The target was a universal stress protein from Nitrospirota.

Target sequence: MAETCPITGLKNILVATDGSVCSEKALSEAINLSKSCNTKLYVMSVVEVNEEYEALAPLVVEKADEEARMFLDAAQKCAEREKVSCSTIVHRGEDPAHFIVEEAEKLKVDMIVMGKHGRTKALRKLFVGSVTAKVISHAHCKVLIVPS

Starting nanobody, numbered sequentially along the chain: QVQLQESGGGLVQAGGSLRLSCAASERLSSFQQMGWFRQGPGKEREFAAAIDLIFGTTYYADSVKGRFTISRDNDKNTVYLQMNSLKPDDTAVYYCAADRAFYGDTREFQKHADYWGQGTQVTVSS

Folding the sequences together gives this model.
Amino acid sequence: MAETCPITGLKNILVATDGSVCSEKALSEAINLSKSCNTKLYVMSVVEVNEEYEALAPLVVEKADEEARMFLDAAQKCAEREKVSCSTIVHRGEDPAHFIVEEAEKLKVDMIVMGKHGRTKALRKLFVGSVTAKVISHAHCKVLIVPS
Amino acid sequence: QVQLQESGGGLVQAGGSLRLSCAASERLSSFQQMGWFRQGPGKEREFAAAIDLIFGTTYYADSVKGRFTISRDNDKNTVYLQMNSLKPDDTAVYYCAADRAFYGDTREFQKHADYWGQGTQVTVSS
């Protein structure tokens, strides 16, 4: 049946996102899987900054933090509409992949869900999936990659 | 490493007030979340109050709402818990906690916070 969980032992799912609307494929797949498997869902984002940017442009960093909170609040509401238990997490730092892997271990998640690409700004939007590739390389749990 | 030092605990009569302080060894801007948890005699540690250090939003357990106020002073790297209208049931060791991440659920904050103080005793006599 469509409501049967296809994965044994799935209790906790972490979805990493850098921009959340209910129609984002990685988020919607994580919500659907969490609903089918009756799991806890964690939705996280990493505000990518370094200490130099924090010192020189604190208002820009503050606005990025605010945007991340707004995106995750929206994602949580999407999960709630599907009756999925959801908690949100925001990290701030230089290496998003590090925080994603570290948080997955801290929360003891069984699966990380993320897109093939992040929402790339100004820097290296042409280099496909660098954060995703690093997560795949270092994660100790299942990783589900959802194409756009 | 990061240190959190609570102070301001003590003995107070029911109906009285106390103000707890939690001084951090680094700037509050390096954290996204700080809060207070308490453990009464024979009870498990429970959430009391928390502050989102980005938005300034405050959260309170139902048992303290309206009586306790959490606030911060960025210049002093300190978070405060103003406790008014104290009751004997408020008797507990009060712990300050902080984290560089923000956990939207206070139960996850309690479970996963990286930094904790050693606690300060608050005793409310009848």

Every structure and binding effect described here was computed, and none was measured.

The first mutant combined S to G at position 30, in CDR1, with Y to K at position 103, in CDR3. The pair was predicted to be severely damaging, and no reliable bound structure emerged. Binder S30 had made no consistent contact, whereas binder Y103 had rested against target I89 and E103 and hydrogen-bonded to E103 and K106. Losing that ring was the likelier cause, although the two mutations were not separated. The starting sequence remained the working design.

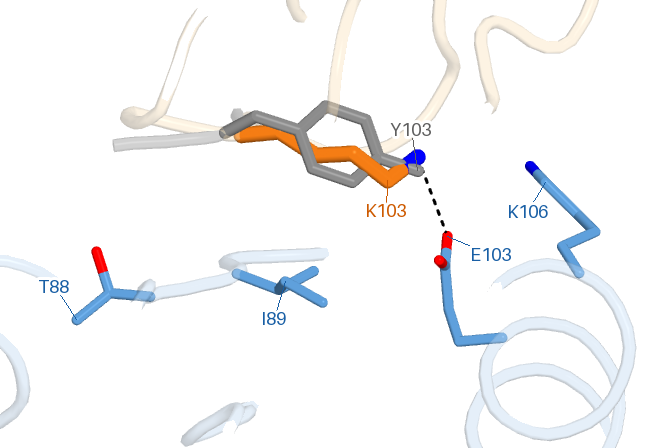
Y to K at position 103 near target T88, I89, E103 and K106, with the old side chain in gray, the new one in orange and target residues in blue. Here and below, any dashes link polar atoms that lie close in one sampled model; the text goes by what most predictions agree on, which may be fewer bonds.

Q to E at position 32, in CDR1, was predicted to be damaging and was dropped. The glutamine had lain against target V90 and hydrogen-bonded to its backbone and to R69. The glutamate formed salt bridges with target R69 and R92 and a hydrogen bond to the R92 backbone, but it also sat close to the negative D65. That repulsion, along with the lost V90 contacts, may have outweighed the new ion pairs.

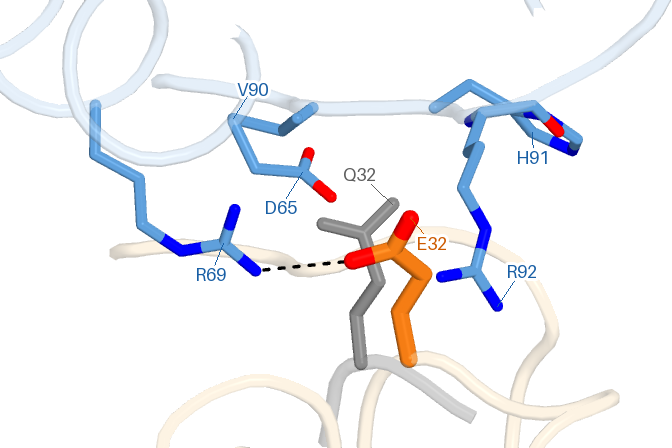
Q to E at position 32, with target D65, R69, V90, H91 and R92.

The next mutant carried E to Q at position 108, in CDR3. It too was predicted to be damaging, so the glutamate stayed. Binder E108 had both touched and hydrogen-bonded to target Y42, while the glutamine only leaned on Y42 and L107. Binder H112 also lost its backbone hydrogen bond to target K106 and its contact with L107. Since the two side chains are nearly the same shape, the charged carboxylate appeared to matter.

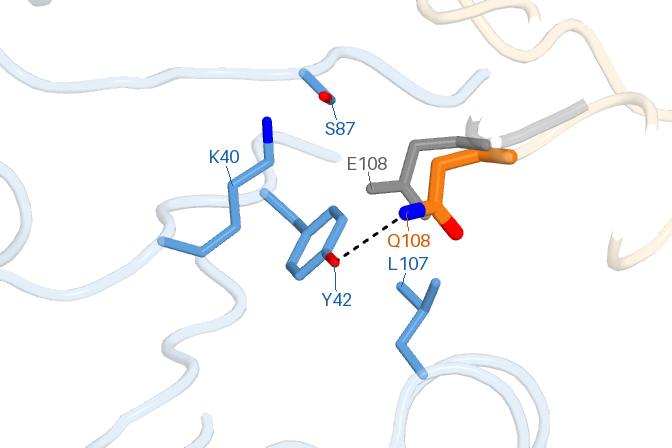
E to Q at position 108, with target K40, Y42, S87 and L107.

Two CDR3 mutations came together, A to S at position 101 and G to L at position 104, and were predicted to be advantageous. The alanine had merely touched target H91, whereas the serine hydrogen-bonded to H91 and E103. The leucine kept the glycine's backbone hydrogen bond with target T88 and added nonpolar contact with L72, I89 and V90. Either gain could have helped, and neither was tested alone.

Other contacts shifted as well. Binder Q32 traded its hydrogen bonds with target R69 and V90 for one to the R92 backbone, and binder D52 came close to the like-charged target D65. This mutant became the working design.

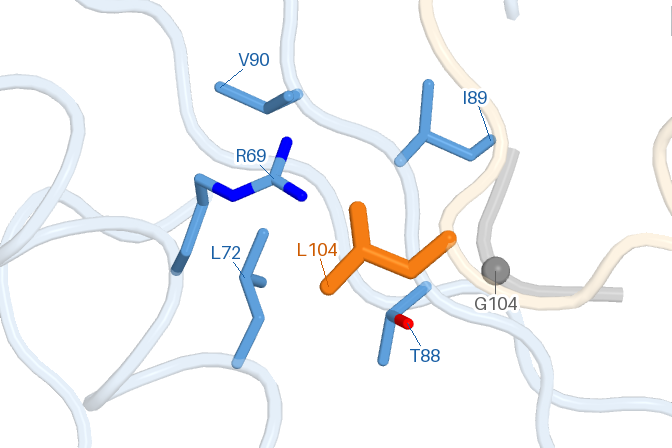
G to L at position 104, with target R69, L72, T88, I89 and V90.

In CDR2, I to L at position 54 was paired with F to Y at position 55. The prediction was strongly damaging, and both were discarded. The leucine lay against target R92, as the isoleucine had. The phenylalanine had covered target V61, E62, D65 and R92, and the tyrosine kept the first three while hydrogen-bonding to the V61 backbone. Farther away, binder L104 lost contact with target I89 and V90, suggesting that two conservative changes had together disturbed the seating of CDR3.

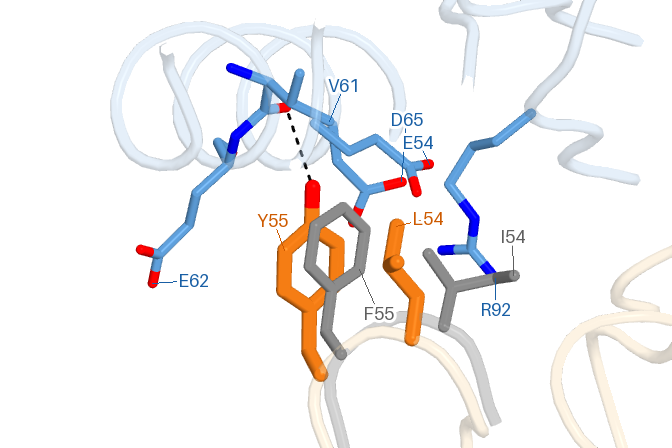
I to L at position 54 and F to Y at position 55, with target E54, V61, E62, D65 and R92.

E to L at position 108 was predicted to be very damaging and was not kept. In the working design, the glutamate now formed a salt bridge with target K40 and touched S87. The leucine lay against target Y42, S87 and I89 but could not pair with the lysine. Binder L104 again lost I89 and V90, and binder H112 lost a hydrogen bond to Y42. Although binder Y103 gained contacts, nonpolar bulk at 108 seemed a poor substitute for an acid.

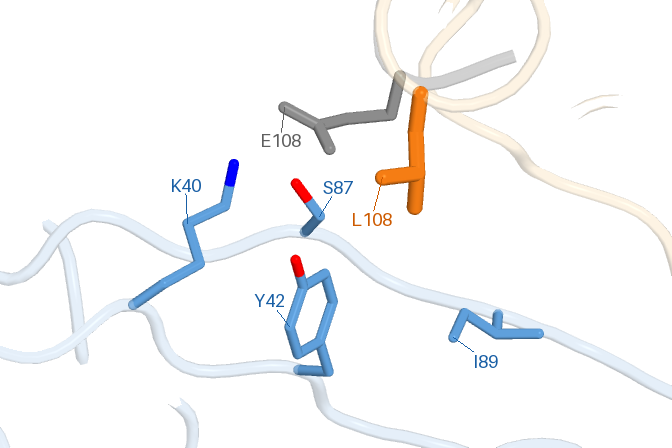
E to L at position 108, with target K40, Y42, S87 and I89.

A mutant with I to Q at position 54 and Y to H at position 103 was predicted to be damaging, leaving the working design unchanged. The glutamine preserved the contact with target R92 and added a hydrogen bond to target E54. Like the tyrosine, the histidine touched target I89 and hydrogen-bonded to E103. The only loss was between binder L104 and target V90, so the contacts explained little of this result.

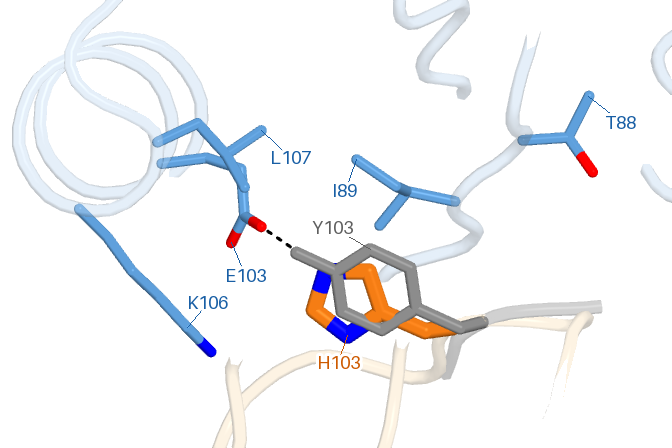
Y to H at position 103, with target T88, I89, E103, K106 and L107.

F to H at position 55 together with Y to V at position 103 gave a severely damaging prediction and was rejected. The histidine hydrogen-bonded to target D65 but lay against E66 and R69, away from most of the phenylalanine's partners. The valine only grazed target T88 and I89 and had no group to bond with E103. Binder H112 picked up contacts with target E103 and K106, while binder Q32 lost H91 and R92. Either mutation could have driven this rearrangement.

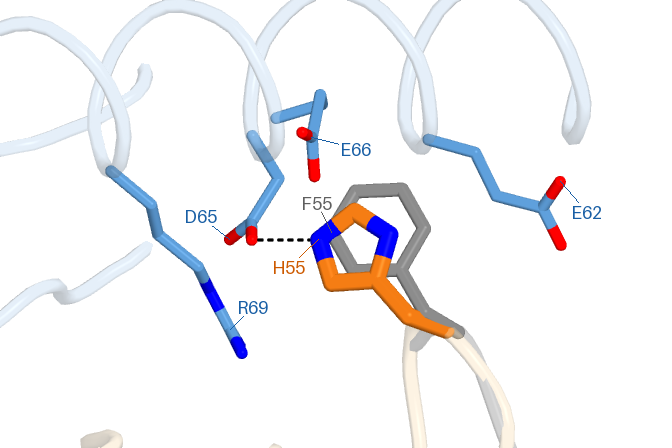
F to H at position 55, with the old binder laid onto the new pose and target E62, D65, E66 and R69 drawn.

S to W at position 101 was predicted to be highly damaging, and the serine was retained. Its hydrogen bonds to target H91 and E103 gave way to a complex that could not be modelled with confidence. Both alanine and serine had fitted here, so the large indole ring probably lacked room.

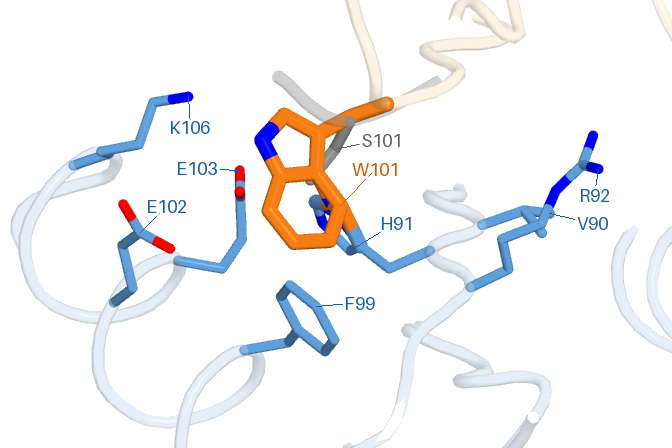
S to W at position 101, with target V90, H91, R92, F99, E102, E103 and K106.

F to I at position 55 was predicted to be tolerated, with essentially no change, and the working design kept its phenylalanine. Of the ring's four target partners, the isoleucine touched only D65, and binder H112 lost its hydrogen bond to target Y42. Broad aromatic contact at position 55 therefore seemed dispensable.

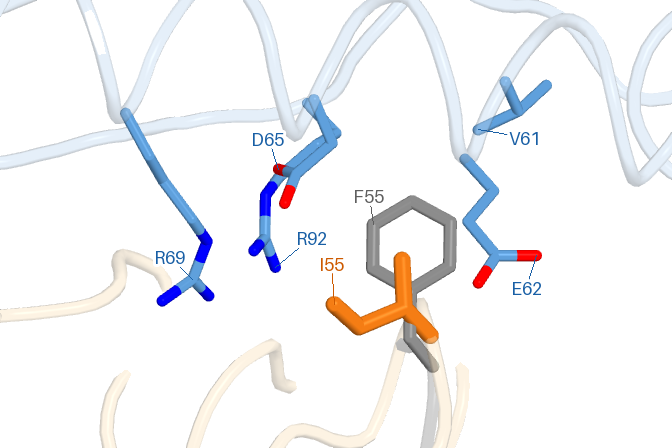
F to I at position 55, with target V61, E62, D65, R69 and R92.

Another mutant joined L to P at position 104 with E to I at position 108. This combination was predicted to be severely damaging and was set aside. Proline has no backbone NH to donate, and here it lost both the hydrogen bond with target T88 and the leucine's contacts with L72, I89 and V90, merely brushing T88. The isoleucine gave up the salt bridge to target K40 and hardly reached S87. Two attachments weakened at once, so their costs could not be separated.

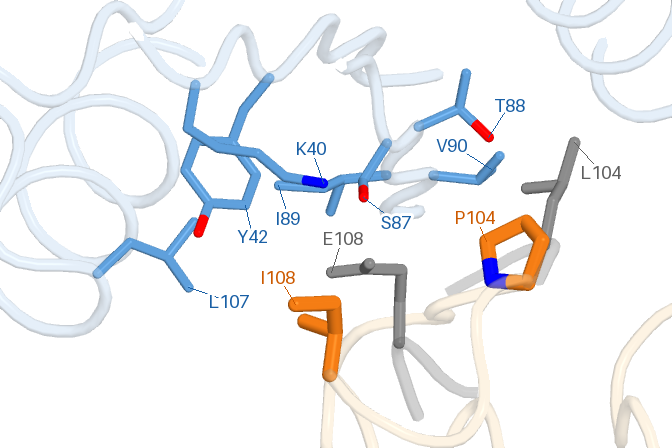
L to P at position 104 and E to I at position 108, with target K40, Y42, S87, T88, I89, V90 and L107.

On its own, L to Y at position 104 was predicted to be damaging, and the leucine stayed. The tyrosine lay against target R69, T88 and V90, but lost L72, I89 and the backbone hydrogen bond with T88. Binder Y59 also lost its hydrogen bond to target R69. The long, rigid side chain may have fitted this patch too poorly to leave the backbones paired.

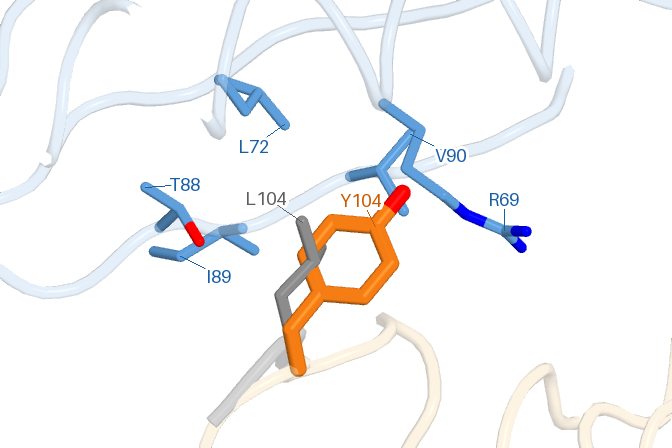
L to Y at position 104, with target R69, L72, T88, I89 and V90.

A damaging prediction also followed F to V at position 102, in CDR3, and it was not adopted. The valine kept the backbone hydrogen bond and side-chain contact with target V90 but no longer reached R69. Binder R100 gained a salt bridge with target E102, yet S101 lost its bond to target E103 and L104 lost I89 and V90. The phenyl ring may have helped to hold its neighbours in place.

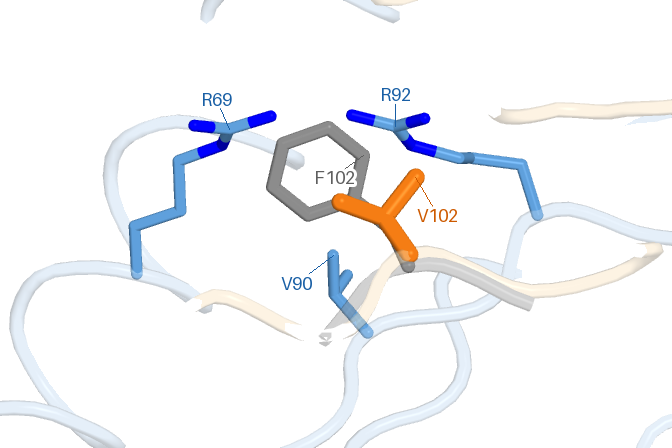
F to V at position 102, with target R69, V90 and R92.

F to M at position 55 was predicted to be advantageous, and this mutant became the working design. The methionine lay against target E62 and D65, giving up the ring's contacts with V61 and R92. Its slim, flexible chain may have settled more easily along the target helix, but the contacts alone did not account for the gain.

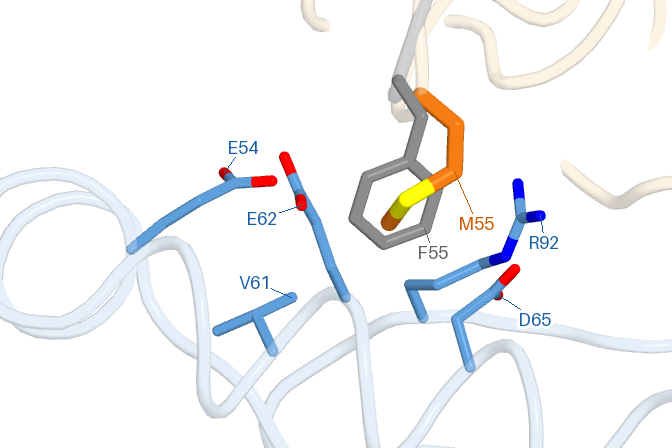
F to M at position 55, with target E54, V61, E62, D65 and R92.

M to R at position 55, combined with F to L at position 102, was predicted to be strongly damaging, and neither was carried forward. The arginine left target E62 and D65 for E66 and R69, placing its positive charge near that of R69. The leucine kept both of the phenylalanine's interactions with target V90. Binder D52 lost its salt bridge to target R92, and binder Y59 its hydrogen bond to R69. Charge repulsion was a plausible cause, though the missing ring at 102 could have contributed.

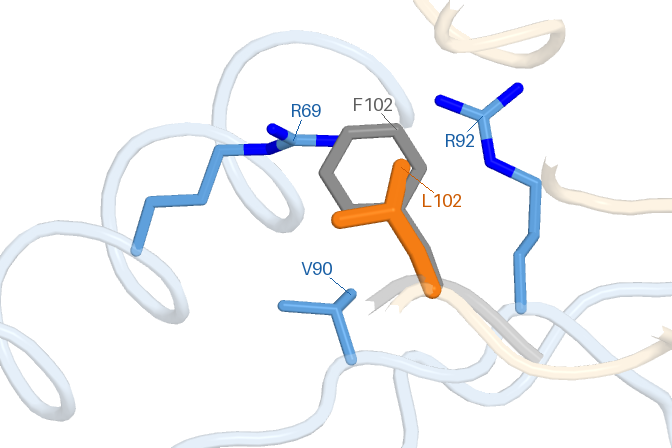
F to L at position 102, with target R69, V90 and R92.

Y to D at position 103 was predicted to be severely damaging, yielding no dependable bound structure, and the tyrosine remained. It had covered target I89 and hydrogen-bonded to E103. A short aspartate would probably cover little of the isoleucine and be repelled by the glutamate.

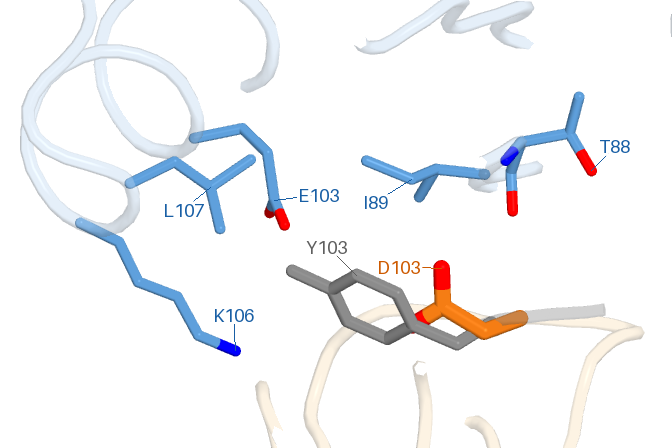
Y to D at position 103, with the mutant laid onto the earlier design's pose and target T88, I89, E103, K106 and L107 drawn.

The best design overall carried F to M at position 55, A to S at position 101 and G to L at position 104. It was predicted to bind far better than the starting nanobody, with a confidently modelled interface.

Final sequence: QVQLQESGGGLVQAGGSLRLSCAASERLSSFQQMGWFRQGPGKEREFAAAIDLIMGTTYYADSVKGRFTISRDNDKNTVYLQMNSLKPDDTAVYYCAADRSFYLDTREFQKHADYWGQGTQVTVSS

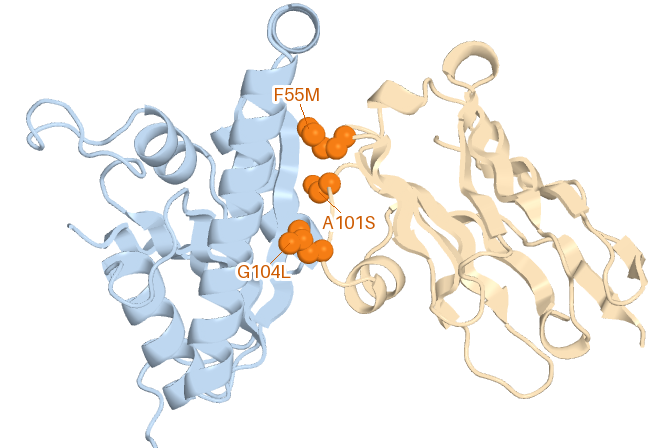
The whole final complex, with the target in pale blue, the binder in pale orange and the side chains that differ from the start as orange spheres.

Taken together, the predictions favored a CDR3 lying along the target strand from T88 to H91, with binder positions 102 and 104 pairing their backbones with V90 and T88. They preferred a small residue at 101, with serine reaching target H91 and E103, and phenylalanine at 102. Tyrosine suited 103, where it met target I89 and E103, and leucine suited 104, against L72, I89 and V90.

Around this core, the predictions favored glutamate at binder position 108 near target K40, neutral glutamine at 32, and an uncharged, nonpolar side chain at 55, best of all methionine. Binder D52 paired with target R69 and R92, and binder D99 and D114 with target K106, though these acids were never varied. The changes predicted to be worth avoiding were bulk at 101, a smaller side chain at 102, an acid at 32 or 103, tyrosine at 104 and loss of charge at 108. Proline at 104 and arginine at 55 also looked unfavorable, but were seen only alongside other mutations.